User: Here is a 63-residue minibinder and its target, the bacterial epoxyqueuosine reductase QueH. How does it sit?

Target: MISSSSLLLHCCCGPCATASIDRFVQLGYKVVPYFFNPNIEPSDERKRRLDAFLVVCQSKMLTPIVEDHPDYSHKRGQDRCFSCYSVRLERAKLAAQRFGLEFFSTSLLISPYQKHELIKQVGSGLEGFVYEDLRPFYKDSQQQAKELGIYRQKYCACLESLEESKWLAKRKSEMKRQKSGPTEEWVPRWLVK

Starting design: MKKTLYDILLEVLRKGPFIVVDENGIEIRDEEDLEEYLRKNGDGERFYLILTEDGIIIIKRIR

Predicted complex (target, then binder):
Amino acid sequence: MISSSSLLLHCCCGPCATASIDRFVQLGYKVVPYFFNPNIEPSDERKRRLDAFLVVCQSKMLTPIVEDHPDYSHKRGQDRCFSCYSVRLERAKLAAQRFGLEFFSTSLLISPYQKHELIKQVGSGLEGFVYEDLRPFYKDSQQQAKELGIYRQKYCACLESLEESKWLAKRKSEMKRQKSGPTEEWVPRWLVK
Amino acid sequence: MKKTLYDILLEVLRKGPFIVVDENGIEIRDEEDLEEYLRKNGDGERFYLILTEDGIIIIKRIR
């Protein structure tokens, strides 16, 4: 039986949407891309990611849904990631229901920098969630983004991750300038698992 | 493509109580309104849908 099931795909950004859309289409879904990312800071960054996402959807001849939201008050600390995943996946489920779409998933599952097991945990508690390990397609997503000339972000989304990404970029630049630095890589704890 | 927007909104228009409007606030009430909208606005343009907190769906053109 050929699946004709509809799937709403939460997309965190343009690059992650490229190969994530392709994979769910390959699996037989009619994909409806969905953008709801109230966690993205600052607002200029959200606009840049939205614009890139729209270019991707246009290139794949898909009509996305963009959910409007009030200002989002960010949590800080250890439970921040759980809260951010929960808000986005719960709203994705509701949007799928409103548009009569049977299933939903998230392009967050493509990123090696996301807390993959936590996303799976949050999603498994939501009816209609389809888990797919998209990480094998990460390199393809980056290549597609490059070919489209769209914005490729350097940090997760929040002010805390922005400060961590600035630190990492500074460290990487310093190691490259020295050339004789160690090949092993020390990473901040927020980049681990 | 017109059929992608049409397919998404057709389910919404058939099933009930959501309000669909164009960029000018004019309601798209049924299939006939949607077909007329696409005829007037549609060939070659790309669209996206804004879902508001109140459950209103706004058809937007990209750019």
């Amino acid at each position: 039986m050929i699946s004709s099931s509809s799937l709403l795909l939460h997309c965190c950004c343009g690059p992650c949407a490229t190969a994530s859309i392709d994979r769910f289409v390959q699996l037989g879904y009619k994909v409806v891309p969905y953008f709801f990312n109230p966690n993205i800071e600052p607002s200029d960054e959200r606009k840049r990611r939205l614009d890139a996402f729209l270019v991707v959807c246009q290139s794949k001849m898909l009509t996305p849904i963009v959910e409007d939201h009030p200002d989002y008050s960010h949590k800080r600390g250890q439970d921040r990631c759980f809260s951010c995943y929960s808000v986005r996946l719960e709203r994705a489920k509701l949007a799928a229901q409103r548009f009569g779409l049977e299933f939903f998933s998230t392009s967050l599952l493509i990123s090696p920098y996301q807390k993959h097991e936590l996303i799976k945990q949050v999603g498994s508690g939501l009816e209609g969630f389809v888990y797919e390990d998209l990480r094998p397609f990460y390199k393809d997503s980056q290549q597609q983004a490059k070919e489209l000339g769209i914005y490729r972000q350097k940090y997760c989304a929040c002010l805390e991750s922005l400060e961590e990404s600035k630190w990492l970029a500074k460290r990487k630049s310093e190691m490259k300038r020295q050339k004789s630095g160690p090949t092993e890589e020390w990473v901040p704890r927020w980049l681990v698992k | 493509m017109k059929k992608t927007l049409y397919d998404i909104l057709l389910e919404v228009l058939r099933k009930g109580p959501f309000i669909v409007v164009d960029e000018n606030g004019i309601e798209i009430r049924d299939e006939e309104d949607l077909e007329e909208y696409l005829r007037k606005n549609g060939d070659g343009e790309r669209f996206y849908l804004i879902l508001t907190e109140d459950g209103i769906i706004i058809i937007k053109r990209i750019r």

Model: The binder's second strand pairs with a target strand, Leu49 and Leu51 making backbone hydrogen bonds to target Pro64, Val66 and Asp68. Binder Ile8, Val12 and Ile57 gather around target Phe99, while Tyr48 lies against target Leu54, Pro64 and Val66. All structures and binding outcomes here are computed, not measured.

User: Binder Pro17, in a loop, has no steady target contact. Is it true that P17I would leave binding unaffected?

Model: Yes, predicted binding is essentially unaffected. Ile17 only grazes target Arg98, and binder Leu51 loses its contact with that residue, so there is probably little net gain. The starting design stays.

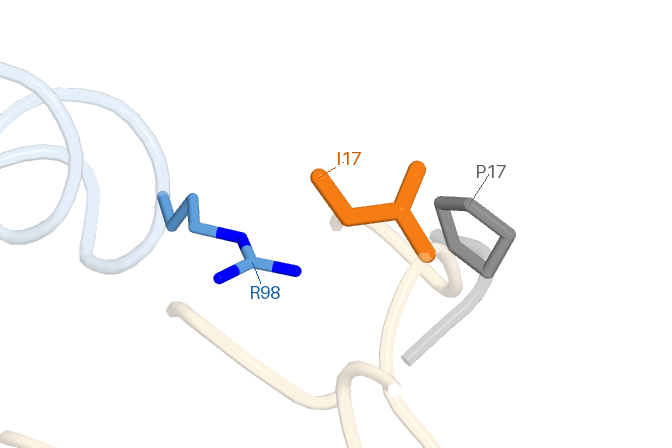
P17I beside target Arg98, with the old side chain gray, the new one orange and the target blue. Here and below, any dashes link polar atoms that lie close in one sampled model; only those that persist from model to model count as bonds in the text.

User: Binder loop residues Arg46 and Glu53 rest on target Gln58 and Pro70, respectively. True or false: R46N/E53P would boost affinity.

Model: True, predicted affinity goes up, making this mutant the current lead. Asn46 hydrogen-bonds to target Gln58, Pro53 sits against target Asp68, and binder Glu45 picks up target Met61. Proline may stiffen the loop and removes a negative charge near that aspartate, but the swaps' contributions cannot be separated.

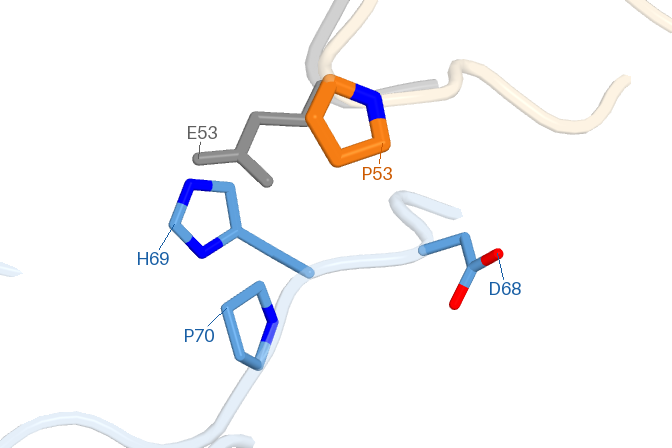
E53P with target Asp68, His69 and Pro70.

User: Besides pairing strands, binder Leu49 touches target Ile65, and Pro53 touches target Asp68. Is L49I/P53V expected to increase affinity?

Model: No; little change is expected, and the current lead stands. Ile49 keeps those interactions and adds target Thr63 and Phe99, while Val53 shifts to target Pro70. Both swaps stay nonpolar, perhaps trading one adequate fit for another.

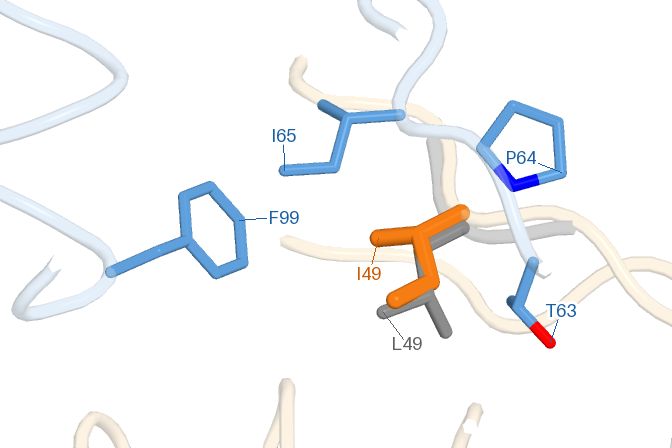
L49I with target Thr63, Pro64, Ile65 and Phe99.

User: Neither Lys2 nor Pro17, both in binder loops, holds a steady contact. Up, down or flat after K2R/P17I?

Model: Sharply up in the prediction, and both swaps carry forward. Arg2 lies along target Met61 and Leu62, hydrogen-bonding to the Met61 backbone, and Ile17 settles on target Arg98. Binder Lys15, Phe18 and Ile62 gain target Arg98, Phe99 and Leu54, respectively, though Leu51 lets go of Arg98. Arginine's long, hydrogen-bonding side chain plausibly anchors the N-terminus. P17I did little earlier, but K2R is never tried alone, so the gain may need both.

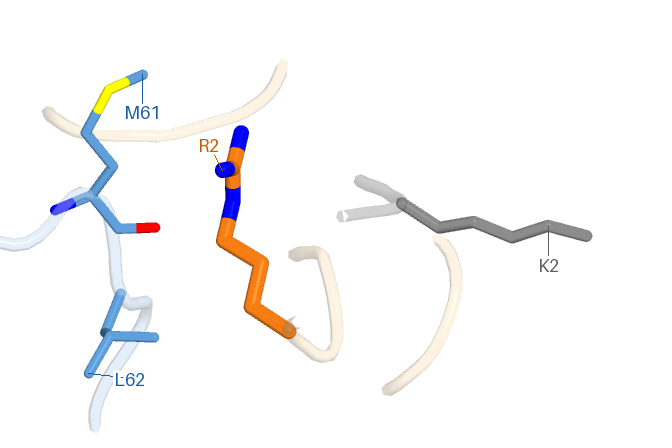
K2R with target Met61 and Leu62, the old binder laid onto the new pose.

User: Binder Glu45 leans on target Met61 from a loop, and Leu49 pairs with target Pro64 and Val66. Would E45V/L49F leave binding unaffected?

Model: No, predicted binding drops steeply, and the mutant is set aside. The model cannot place the binder reliably, so there are no new contacts to interpret. A bulky ring might disrupt the strand pairing, but the valine could also be responsible.

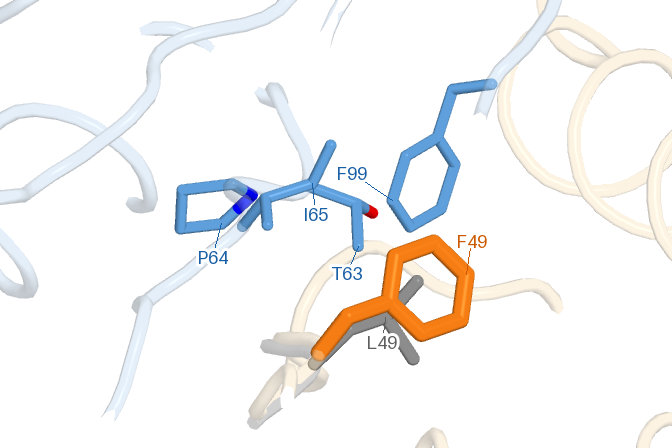
L49F with target Thr63, Pro64, Ile65 and Phe99.

User: Ile50, on the binder's pairing strand, just brushes target Val66. True or false: I50L would raise affinity.

Model: True, modelled affinity rises, and this becomes the current lead. Leu50 makes fuller contact with target Val66. Leucine branches farther from the backbone than isoleucine, which probably puts its methyl groups within better reach of the valine.

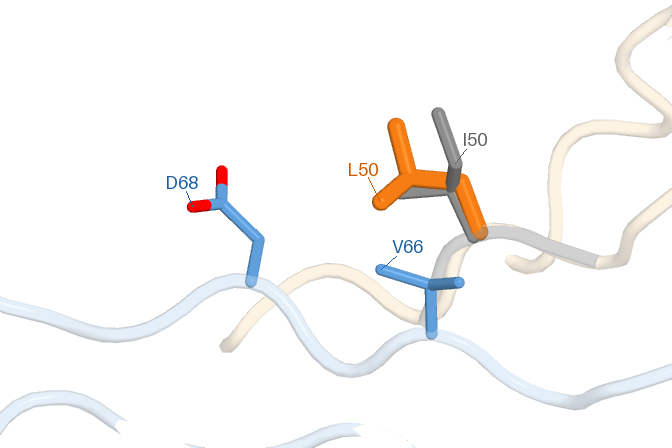
I50L with target Val66 and Asp68.

User: Binder Leu51 makes backbone bonds to target Val66 and Asp68 and touches Glu67. Is L51I expected to increase affinity?

Model: No; a decrease is expected, so leucine stays. Ile51 keeps those interactions and adds target Ile65 and Phe99, while binder Lys15 hydrogen-bonds to the backbone of target Gln97. The contacts don't explain the loss, though branching next to the backbone may fit less comfortably.

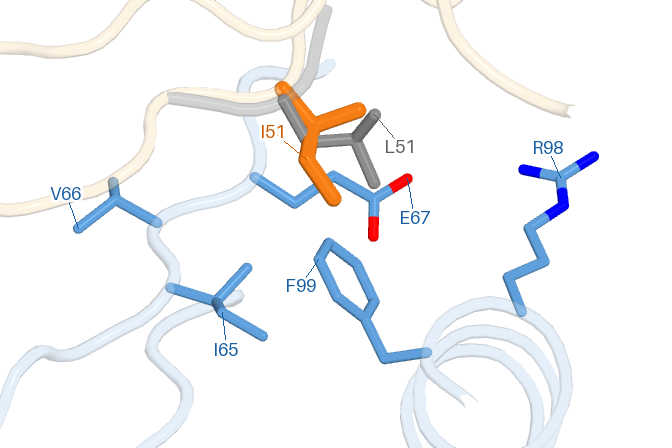
L51I with target Ile65, Val66, Glu67, Arg98 and Phe99.

User: Binder Leu50 rests on target Val66, and Leu51 on target Glu67. Up, down or flat after L50M/L51I?

Model: Far down in the prediction, leaving the current lead in place. Met50 hardly reaches target Val66. Ile51 and binder Lys15 behave much as in the single mutant, with Ile51 also touching target Arg98. The drop exceeds that of L51I alone, suggesting that flexible methionine covers the valine less well than leucine.

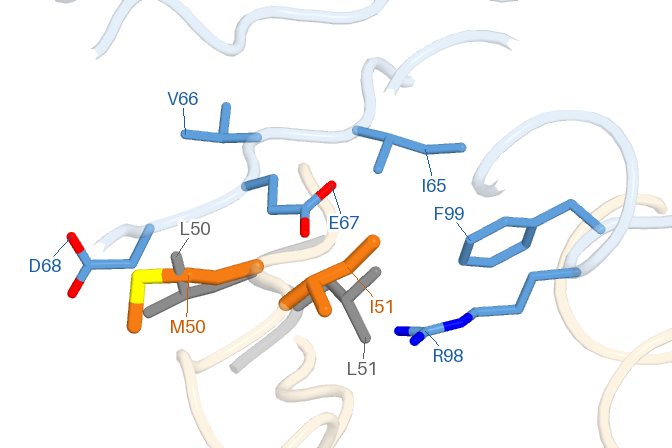
L50M/L51I with target Ile65, Val66, Glu67, Asp68, Arg98 and Phe99.

User: Lys3, in the binder's N-terminal loop, touches target Ser6, Lys30, Val32 and Leu101. Is binding unaffected by K3L?

Model: No, computed binding improves, and Leu3 joins the current lead. It touches only target Lys30 and Val32. Leucine likely suits the valine and the lysine's hydrocarbon stem, while removing a positive charge from beside another.

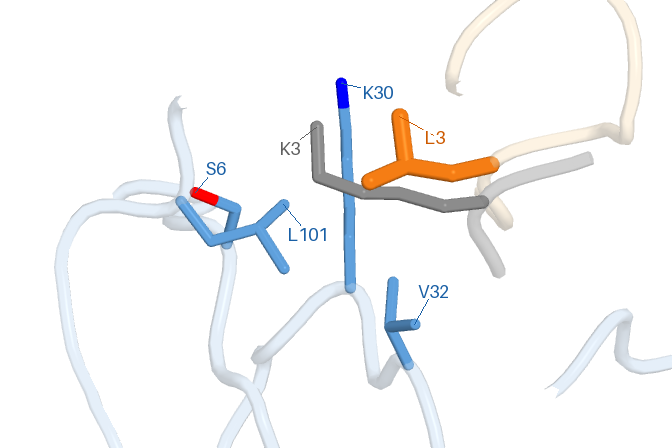
K3L with target Ser6, Lys30, Val32 and Leu101.

User: In the current lead, binder Glu45 has no steady contact. True or false: E45Q would boost affinity.

Model: False; predicted affinity stays level, and the swap is not kept. Gln45 reaches target Met61, but this loop contact apparently adds little.

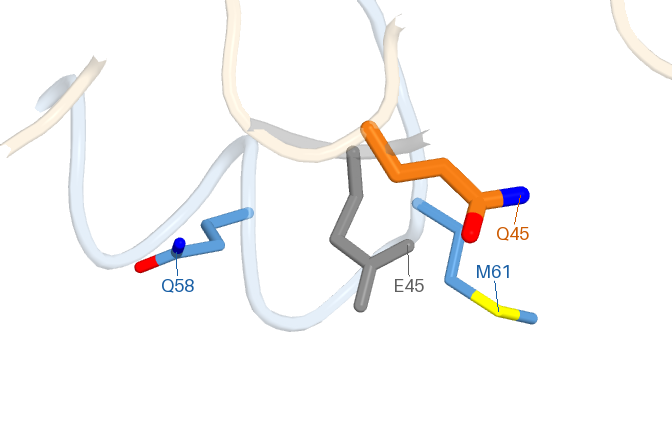
E45Q with target Gln58 and Met61.

User: Back to binder Leu51, on the paired strand against target Glu67. Is L51F expected to increase affinity?

Model: No; a large decrease is expected, and leucine remains. Phe51 keeps the backbone bonds and Glu67 contact and adds target Arg98 and Phe99. Binder Leu50 gains target Asp68, but binder Phe18 loses target Phe99, perhaps crowded out by the new ring. Together with the isoleucine result, this suggests that shape matters more here than extra contact.

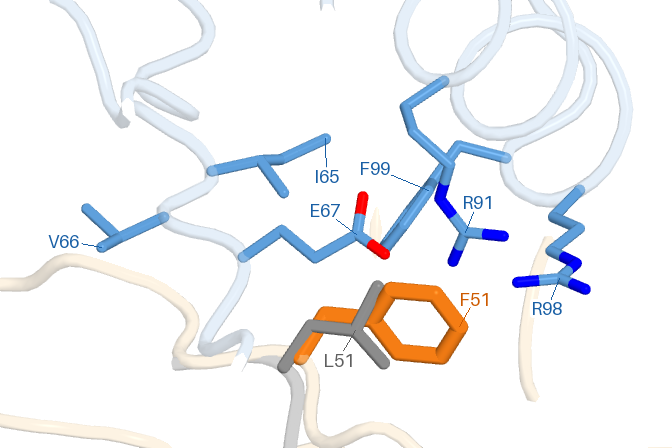
L51F with target Ile65, Val66, Glu67, Arg91, Arg98 and Phe99.

User: Ile57, on the binder's third strand, sits against target Phe99. Up, down or flat after I57S?

Model: Down, by prediction, so Ile57 stays. Ser57 has no steady target contact, and binder Lys15 loses target Arg98. Small, polar serine probably leaves a gap in the hydrophobic cluster around target Phe99.

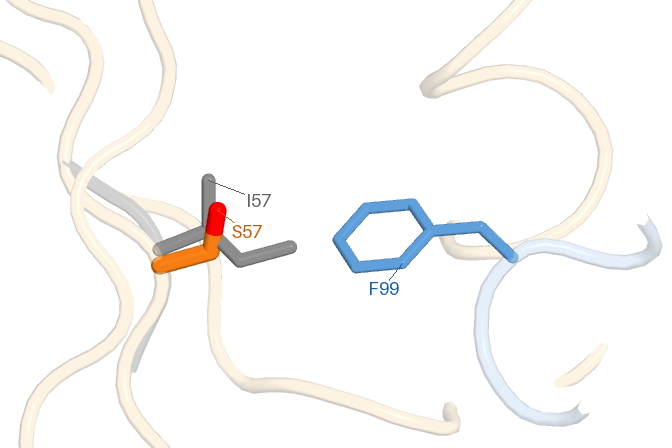
I57S with target Phe99.

User: Binder Asp54 is in a loop with no steady contact. Would D54E leave binding unaffected?

Model: Yes, modelled binding is essentially the same, and the current lead holds. Glu54 keeps the charge, and its extra length finds no lasting partner.

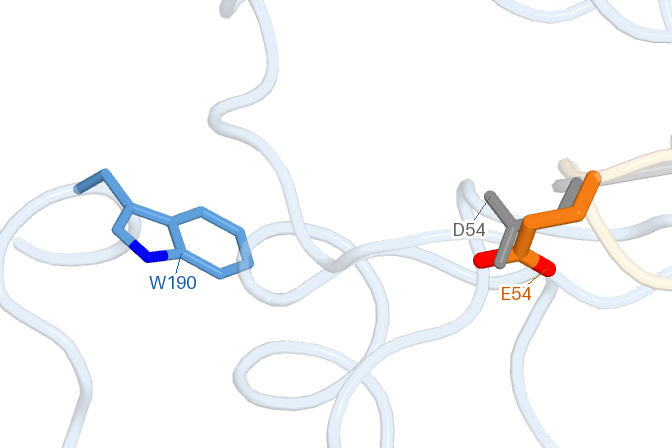
D54E with target Trp190.

User: Binder Thr4, in the N-terminal loop, skims target Thr63, while Lys60 on the third strand has no steady contact. True or false: T4I/K60H would boost affinity.

Model: False; predicted affinity falls sharply, and neither swap is kept. Ile4 only brushes target Val32 and Leu62, and His60 finds no partner. Binder Arg2 loses both its hydrogen bond and its packing at target Met61 and Leu62. Threonine just before a helix often caps it, so its removal might unsettle the N-terminus, though K60H could contribute too.

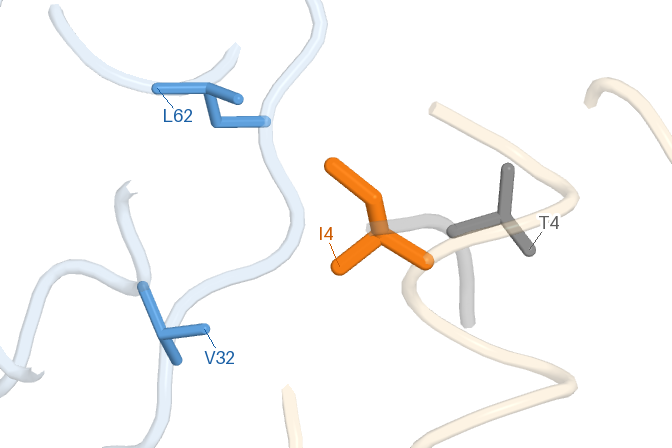
T4I with target Val32 and Leu62.

User: At the binder's ends, Met1 grazes target Lys30 and Arg63 has no steady contact. Is M1D/R63Y expected to increase affinity?

Model: No; little change is expected, so the current lead stays. Asp1 still only grazes target Lys30 despite its opposite charge, and Tyr63 stays clear, while binder Leu50 adds target Asp68. Both ends are probably too loosely engaged to matter much.

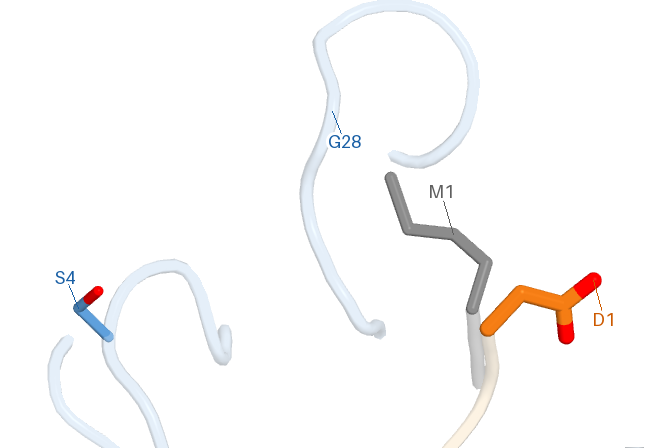
M1D with target Ser4 and Gly28.

User: Binder Glu45 lacks a steady contact, and Ile57 touches target Phe99. Up, down or flat after E45D/I57L?

Model: Flat in the prediction, and the mutant is not adopted. Asp45 touches target Met61, and Leu57 maintains contact with target Phe99. Binder Lys15 loses target Arg98, as it did with I57S, which suggests that the serine mutant suffered mainly from lost hydrophobic bulk.

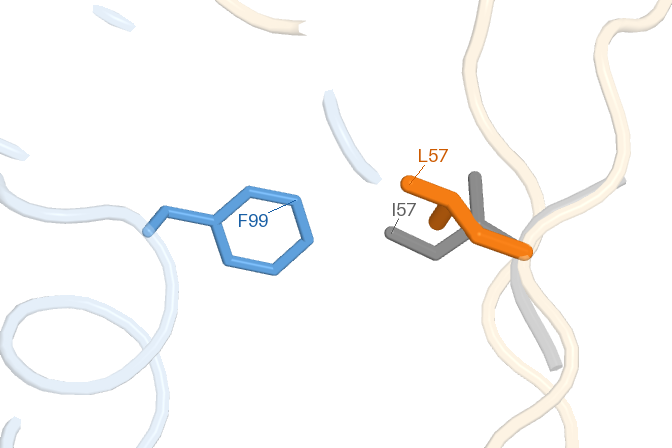
I57L with target Phe99.

User: Which design comes out best, and what does this target want?

Model: The best carries K2R/K3L/P17I/R46N/I50L/E53P. It has a confidently modelled interface and is predicted to bind far better than the start.

Its sequence: MRLTLYDILLEVLRKGIFIVVDENGIEIRDEEDLEEYLRKNGDGENFYLLLTPDGIIIIKRIR

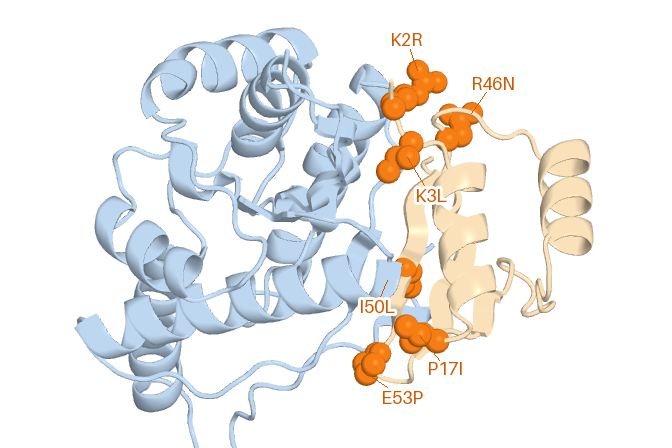
The final complex, with the target pale blue, the binder pale orange and side chains that differ from the start as orange spheres.

The predictions favor a binder strand paired through positions 49 and 51 with target Pro64, Val66 and Asp68, with leucine at both 50 and 51 and Tyr48 packed alongside. They favor hydrophobic cover for target Phe99, supplied by binder Ile8, Val12, Phe18 and isoleucine or leucine at 57, with Ile17 on neighboring target Arg98. At the binder's N-terminus, they favor leucine at 3 against target Lys30 and Val32 and, as introduced with Ile17, arginine at 2 reaching the backbone of target Met61. Asn46 and Pro53 help as a pair, although Asn46's hydrogen bond does not persist in the final model.

They disfavor isoleucine or phenylalanine at binder position 51, serine at 57, probably methionine at 50, and the pairs E45V/L49F and T4I/K60H. Conservative swaps at 45 and 54, and changes at the chain ends, make little difference. Throughout, a side chain that fits its patch appears to matter more than one that touches more of the target.